# A minibinder for an organic solvent tolerance-like N-terminal domain

The target was the organic solvent tolerance-like N-terminal domain-containing protein from Spirochaetia.

Target sequence: MKKFTFLLTMLVLSALPLFCEDISFSGGYTRMNMQEGKEVITLGNKALVTVGSLTLKADSIELSGDNFKYVNCTGSVSVEDPERGFSLVSKNLYYDRTKKLIIVNSWVELQDTTNEVSASGAWLEFDMENGTIRMQIHVRLFNNTDDGPMVCKAETVEFDRSGQTLRLLGDATIEWKEDTYQAQVISVDLETKEIKMDGSIRGTVHG

Starting binder: QDKKEKRKKLRKKQKKIFKKFQKVFKKVIKNPDDNEELREEYQELTEMFFDAVASKGDPDKMEEYYEEIESKIDEFMQ

Here is the predicted structure of the unmutated complex.
């Protein structure tokens, strides 16, 4: 009776051949239903799941669907992906391994270490295949630019990591280099730092 | 000229503090047992950081504010 529990915590699930990426898991306990057509793996008490470079941690994680394509994280969620250069924390998270799509329907804090971006909101959709992030509900975003800090606020923020563009929607504001910009829609080219505004434009330029 | 040099100094200080702020986030991720309490402290530090970098105007007061934030980050990271 002595060391059985230690072996269960180190269980590693071998490859699912149809999708090419292995899925590995661990936790304080594991509950598995491998009945054909009803396959479910439930991980509890500090669960950890790894898919390629992506690491997901939560109080509980459930793997379900064909080839365990659905990953449902609940409680004290954290995500790290050093190859994609991001991490986040939230209270829940849904990941579709086939679409490479992350959805968060709760308060979320995001760090993009590649682009030096920090953002927060109450909804997140991250399409990891296309490199697009949409965050909603009282979004705040910080970008550490070479010309100084840029602070952005909007109801919705769309970040295209591949195109290096930022689009702010709904009561949008930018504070940058002591200047202030306000509009209904603000678009920022993160490489050139060009700002385009549309709708009820206001601003203060320090000169 | 002096204003330009003060702004360069503040920008370097802000970059240093932002890198420390990213390390705070990594600590939050790596400590799963009390993530809720650490996450609330991170949110408070984030609020202070955003307030400090938002259009404050006075370079001397911004430098004091940055020093206060850096001290709180260093205390958090102990």
């Amino acid at each position: 009776m002595k060391k059985f529990t230690f072996l269960l915590t180190m269980l590693v699930l071998s490859a699912l051949p149809l999708f090419c990426e292995d899925i590995s898991f661990s936790g304080g306990y594991t509950r598995m239903n491998m009945q054909e057509g009803k396959e479910v793996i439930t991980l509890g008490n500090k669960a950890l799941v790894t898919v390629g470079s992506l690491t997901l941690k939560a109080d509980s994680i459930e793997l379900s669907g064909d080839n365990f394509k659905y990953v449902n994280c609940t409680g004290s969620v954290s995500v790290e992906d050093p190859e994609r250069g991001f991490s986040l924390v939230s209270k829940n998270l849904y990941y579709d391994r086939t679409k490479k799509l992350i959805i968060v329907n709760s308060w979320v804090e995001l760090q993009d270490t590649t682009n030096e971006v920090s953002a927060s909101g109450a909804w997140l959709e991250f399409d990891m295949e296309n490199g697009t992030i949409r965050m909603q509900i009282h979004v705040r975003l910080f970008n550490n630019t070479d010309d100084g800090p840029m602070v952005c606020k909007a109801e919705t923020v769309e970040f295209d990591r591949s195109g290096q563009t930022l689009r702010l929607l709904g009561d949008a504001t930018i504070e940058w280099k002591e200047d202030t910009y306000q509009a209904q829609v603000i678009s920022v080219d993160l490489e050139t730092k060009e700002i385009k505004m549309d709708g009820s434009i206001r601003g203060t330029v320090h000169g | 000229q002096d204003k330009k040099e003060k702004r360069k100094k503040l920008r370097k200080k802000q970059k240093k503090i932002f890198k420390k702020f990213q390390k705070v986030f990594k600590k939050v991720i790596k400590n799963p047992d009390d993530n809720e309490e650490l996450r609330e402290e991170y949110q408070e530090l984030t609020e202070m950081f955003f307030d400090a970098v938002a259009s404050k105007g006075d370079p001397d007061k911004m430098e004091e504010y940055y020093e206060e934030i850096e001290s709180k980050i260093d205390e958090f990271m102990q």

All structures and binding effects described here were computed, and none was measured.

## Along the binder's two contact helices

The first mutant was Phe21Tyr, in helix 1 of the binder, where the phenylalanine only grazed target Gln111 and Ser118. Its predicted outcome for engagement of the target was essentially no change. The tyrosine leaned on Ser118 and hydrogen-bonded to it, while binder Arg39 lost its bond to the backbone of target Ser76, so gain and loss may have cancelled. The starting design remained the running best.

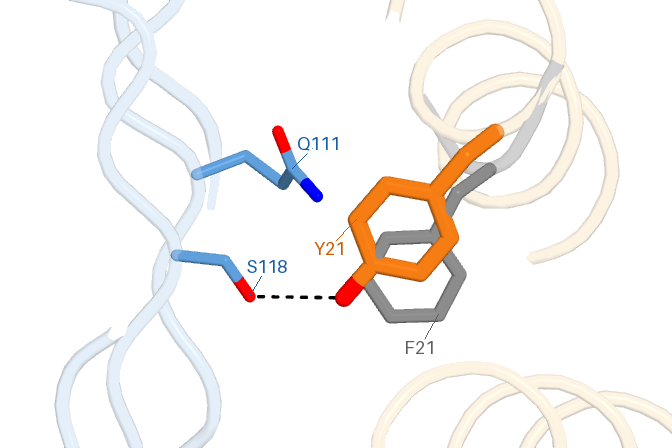
Phe21Tyr near target Gln111 and Ser118, with the old side chain in gray, the new one in orange and target residues in blue. The close-ups each come from a single predicted structure, whose polar contacts are dashed; the description keeps to bonds found in a majority of the models.

Arg7Lys + Asp33Glu + Arg39Ala changed three charged residues. Arg7 in helix 1 and Asp33 in the loop had formed salt bridges with target Glu178 and Lys46, respectively, and Arg39 in helix 2 had hydrogen-bonded to the backbone of target Ser76, Val77 and Ser90. In predicted binding, the mutant was on par with the running best and was not kept. Lys7 preserved its bridge, but Glu33 and Ala39 hardly reached the target, suggesting that their lost polar contacts were dispensable in this background.

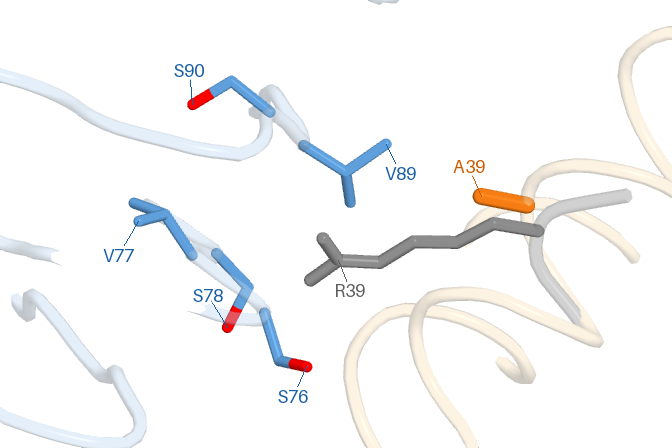
Arg39Ala beside target Ser76, Val77, Val89 and Ser90.

Gln14Tyr replaced a helix 1 residue that rested on target Pro149. It did not appreciably move predicted binding and was set aside. The ring also covered target Asn144 and Gly148, but changes elsewhere, including a lost hydrogen bond from binder Tyr42 to target Gln111, may have offset that.

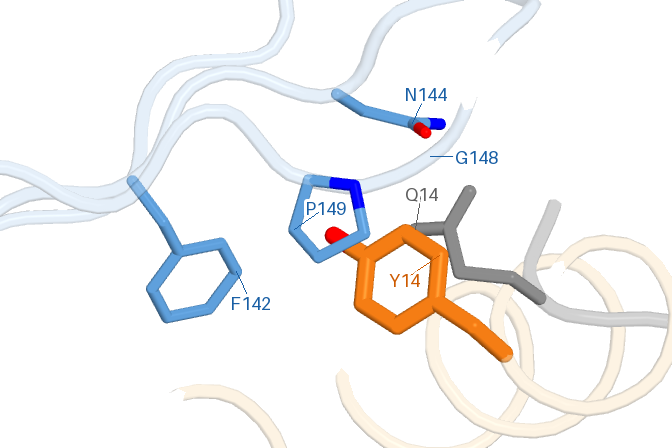
Gln14Tyr with target Asn144, Gly148 and Pro149.

Phe50Leu shrank a helix 2 side chain lying against target Arg140 and Phe142. When it was introduced into the running best, modelled binding was essentially unchanged, so Phe50 stayed. Leucine touched the same residues, implying that a nonpolar side chain could serve here without being aromatic.

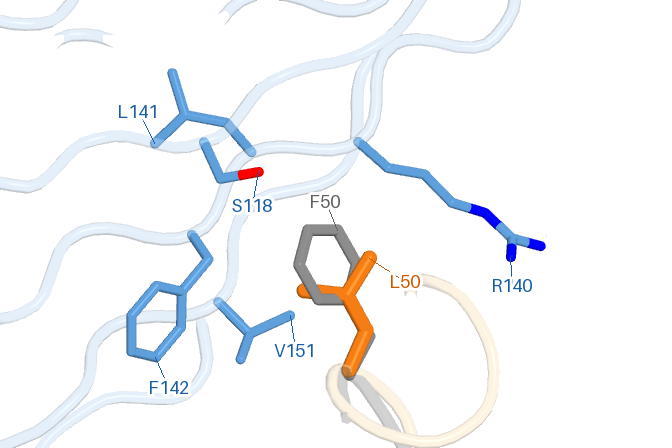
Phe50Leu against target Arg140 and Phe142.

## Helix 2 near target Trp107 and Ser76

Gln43Lys altered a residue in marginal contact with target Trp107 and Glu109. It left the binder's predicted hold tighter, and the mutant became the running best. The lysine lay against Trp107. Its long carbon chain and positive tip both suit an indole ring, which may explain the gain.

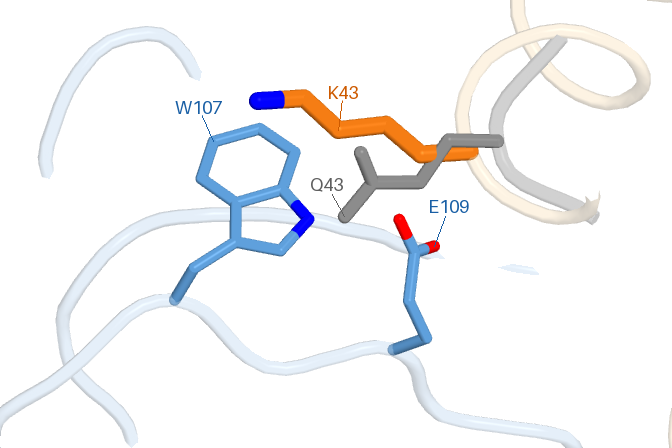
Gln43Lys beside target Trp107 and Glu109.

Asn35Arg lengthened a side chain that now scarcely reached target Ser76. The prediction was that it strengthened binding greatly, and it was carried forward alongside Lys43. Arg35 took over the hydrogen bonds to the backbone of Ser76 and Val77 from binder Arg39, which formed a salt bridge with target Glu109 instead. The benefit probably came from this division of labor, with one arginine serving the backbone and the other an acidic side chain.

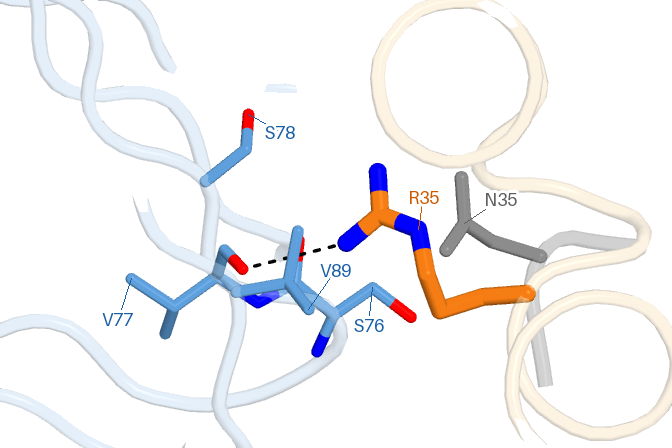
Asn35Arg with target Ser76, Val77, Ser78 and Val89.

## Helix 1 against the target's strands

Ile29Val removed one carbon from a residue touching target Ser78 and Glu80. The computed outcome was a loss of binding, and Ile29 was retained. Valine still met Glu80 but no longer Ser78, so the extra reach of isoleucine seemed to matter.

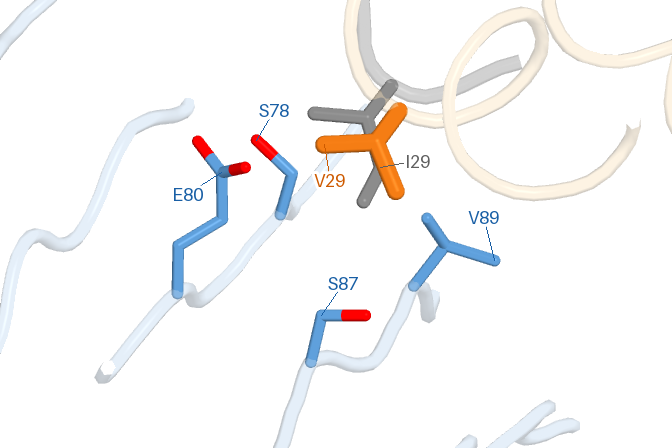
Ile29Val facing target Ser78 and Glu80.

Phe25Leu replaced a ring spread across target Ser87, Leu88, Val89, Glu109 and Gln111. For binding the target, the mutant was predicted to be far inferior to the running best and was dropped. It could not be placed reliably on the target, so its contacts were unknown. The broad, flat ring had probably been an anchor that leucine could not reproduce.

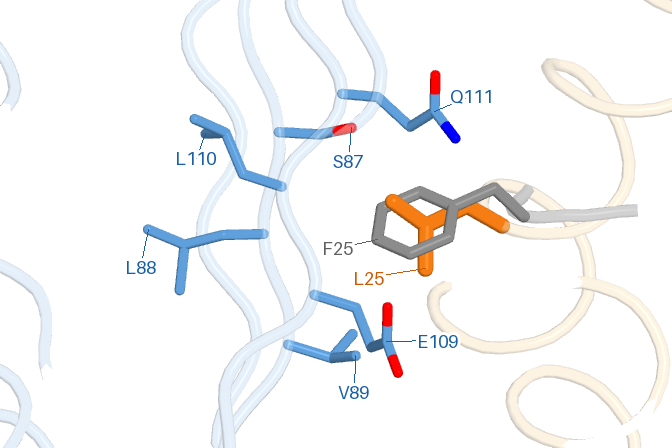
Phe25Leu at the site formed by target Ser87, Leu88, Val89, Glu109 and Gln111.

## Charged residues of helix 2

Glu47Arg reversed the charge of a residue that had bridged to target Arg140 in the starting design but now only brushed it. It impaired predicted binding and was discarded. Arg47 was equally peripheral, and binder Phe50 lost contact with target Phe142. That loss or repulsion from Arg140 could have been responsible, although the contacts did not settle it.

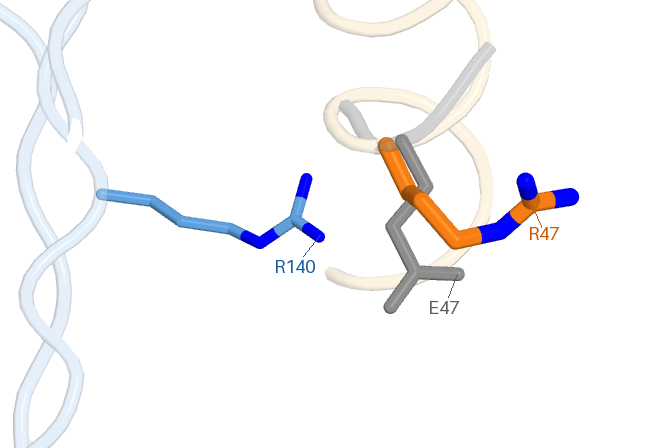
Glu47Arg near target Arg140.

Arg35Tyr exchanged the arginine bonded to the backbone of target Ser76 and Val77. When it was introduced, modelled binding weakened, so Arg35 stayed. Tyrosine lay against target Ser76, Val77 and Val89 and bonded to the backbone of Val77 and Ser90. Since both it and the short asparagine fared worse than arginine, the site apparently preferred a long, flexible, positive donor over contact alone.

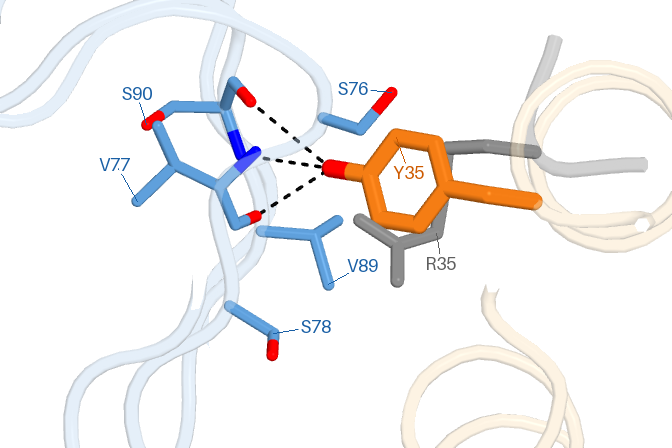
Arg35Tyr among target Ser76, Val77, Val89 and Ser90.

## Around target Phe142 and Pro149

Arg11Glu + Phe18Tyr + Val53Leu involved both helices. Arg11 had touched target Gly148, Phe18 had sat against target Glu116, Val117, Phe142 and Asn144, and Val53 against target Pro149 and Val151. The combination left the predicted hold far looser and was rejected. Glu11 hovered near target Asp147, Tyr18 lost Val117 and Asn144, and Leu53 added Phe142. Binder Arg39 also lost its salt bridge. An acid near an acid, or a hydroxyl crowding the Phe18 site, could have hurt, but no mutation could be blamed individually.

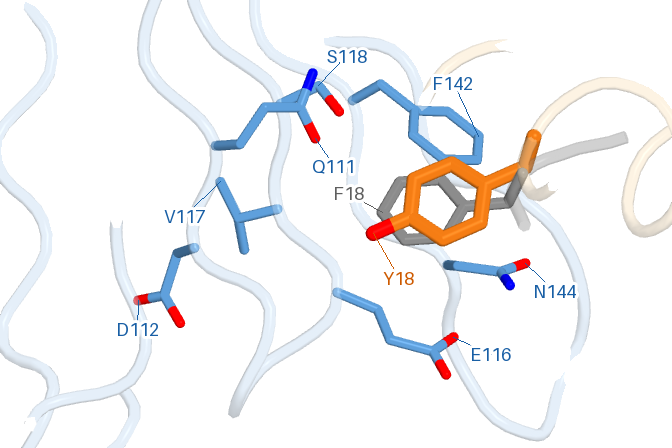
Phe18Tyr with target Glu116, Val117, Phe142 and Asn144.

Lys15Thr changed a helix 1 residue that had initially bridged to target Asp146 but now just skimmed Asn144. It was predicted to weaken binding and was not adopted. Threonine made only faint contact with target Asn144 and Pro149, and binder Val53 slipped off Pro149. The contacts offered little explanation, though removing positive charge near an acidic loop may have contributed.

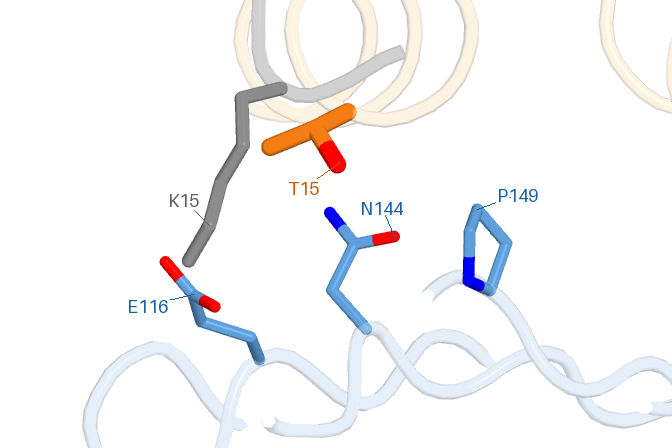
Lys15Thr near target Asn144 and Pro149.

Gln22Met + Thr46Phe + Lys56Glu replaced three residues with only slight contacts: Gln22 in helix 1 with target Gln111 and Thr113, Thr46 in helix 2 with target Phe142, and Lys56 in the following loop with target Glu175, Thr180 and His206. The predicted outcome was an improvement, and all three entered the running best. Met22 settled onto Gln111 and Thr113, Phe46 covered target Ser118, Ala119, Arg140 and Phe142, and Glu56 stayed peripheral. Filling underused space with nonpolar side chains was a plausible cause, but none was tested alone.

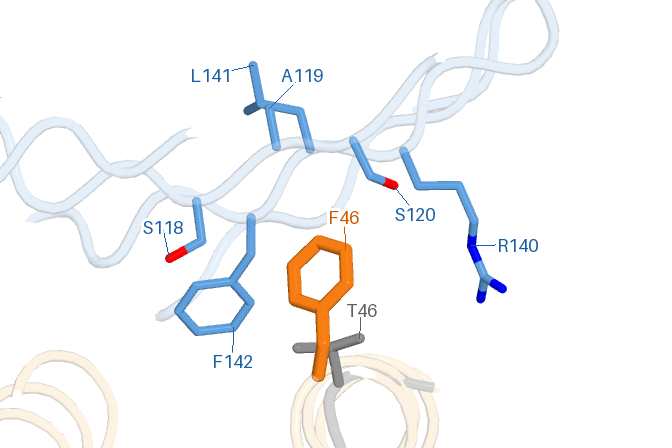
Thr46Phe over target Ser118, Ala119, Arg140 and Phe142.

Ala54Gln extended a helix 2 residue that scarcely met target Glu175. In computed binding it was on par with the running best, which kept Ala54. Glutamine touched Glu175 and hydrogen-bonded to it, but such a bond may merely replace one with water.

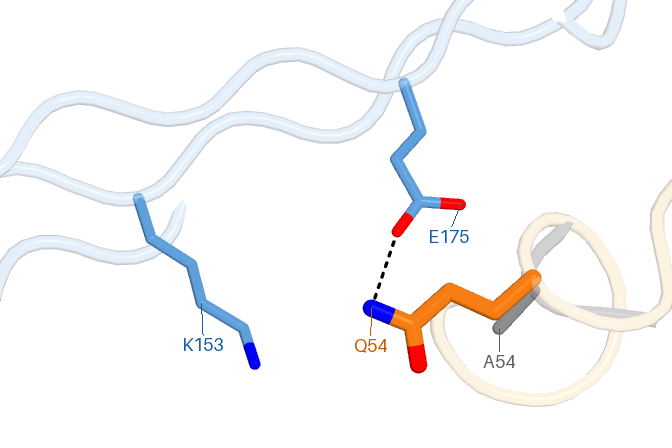
Ala54Gln beside target Lys153 and Glu175.

Arg11Ile + Gln14Leu + Phe21Leu put aliphatic residues along helix 1. Arg11 had contacted target Gly148, Gln14 had met target Pro149, and Phe21 had grazed target Gln111 and Ser118. Together the mutations impaired predicted binding and were not kept. Leu14 added target Phe142, but Ile11 hardly reached Pro149 and Leu21 had no lasting contact. Further away, binder Arg35 lost its bond to the backbone of target Val77, and binder Arg39 approached the like-charged target Lys91. The binder may have shifted unfavorably, though the responsible mutation was not isolated.

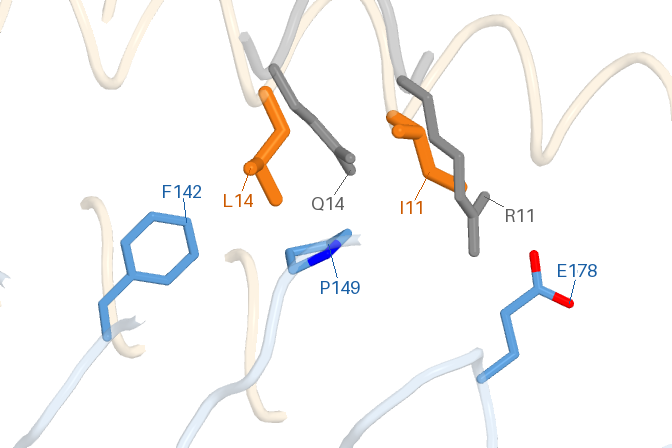
Arg11Ile + Gln14Leu near target Phe142, Pro149 and Glu178, with the old binder superimposed on the new pose.

## What the target wants from a binder

The best design overall carried Gln22Met + Asn35Arg + Gln43Lys + Thr46Phe + Lys56Glu. It was predicted to bind far better than the starting design, with a confidently modelled interface.

Final binder: QDKKEKRKKLRKKQKKIFKKFMKVFKKVIKNPDDREELREEYKELFEMFFDAVASEGDPDKMEEYYEEIESKIDEFMQ

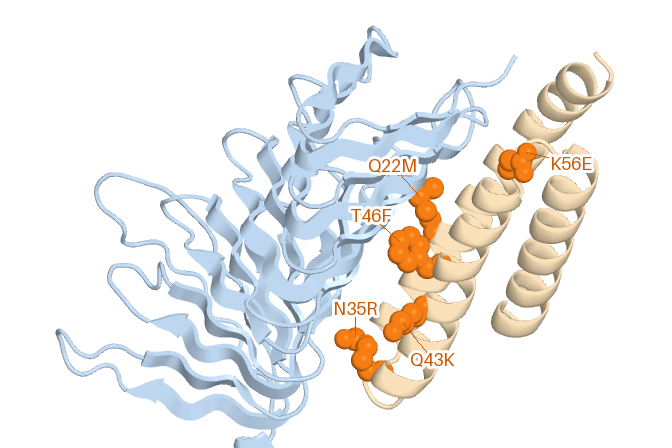
The final complex, with the target in pale blue, the binder in pale orange and side chains that differ from the start as orange spheres.

The predictions favored a broad nonpolar face laid across the target's strands. Binder position 25 needed its aromatic ring over target Ser87 to Val89, and position 29 preferred isoleucine to valine. Binder Phe18, Phe46 and Phe49 surrounded target Phe142, Met22 covered target Gln111 and Thr113, and Val53 met target Pro149 and Val151. Met22 and Phe46 were supported only as part of a combination, while position 50 had earlier tolerated leucine.

Beside that face, the predictions favored long, positive side chains: binder Arg35 for the backbone of target Ser76 and Val77, with Arg39 free to pair with target Glu109, and Lys43, which met target Trp107 when introduced.

They argued against shrinking binder residues 25 or 29, or placing tyrosine at 35, arginine at 47 or threonine at 15. Both combinations that removed Arg11 also lost predicted binding, which advised caution there. Extra contacts from binder positions 14, 21 or 54 brought no clear predicted gain on their own.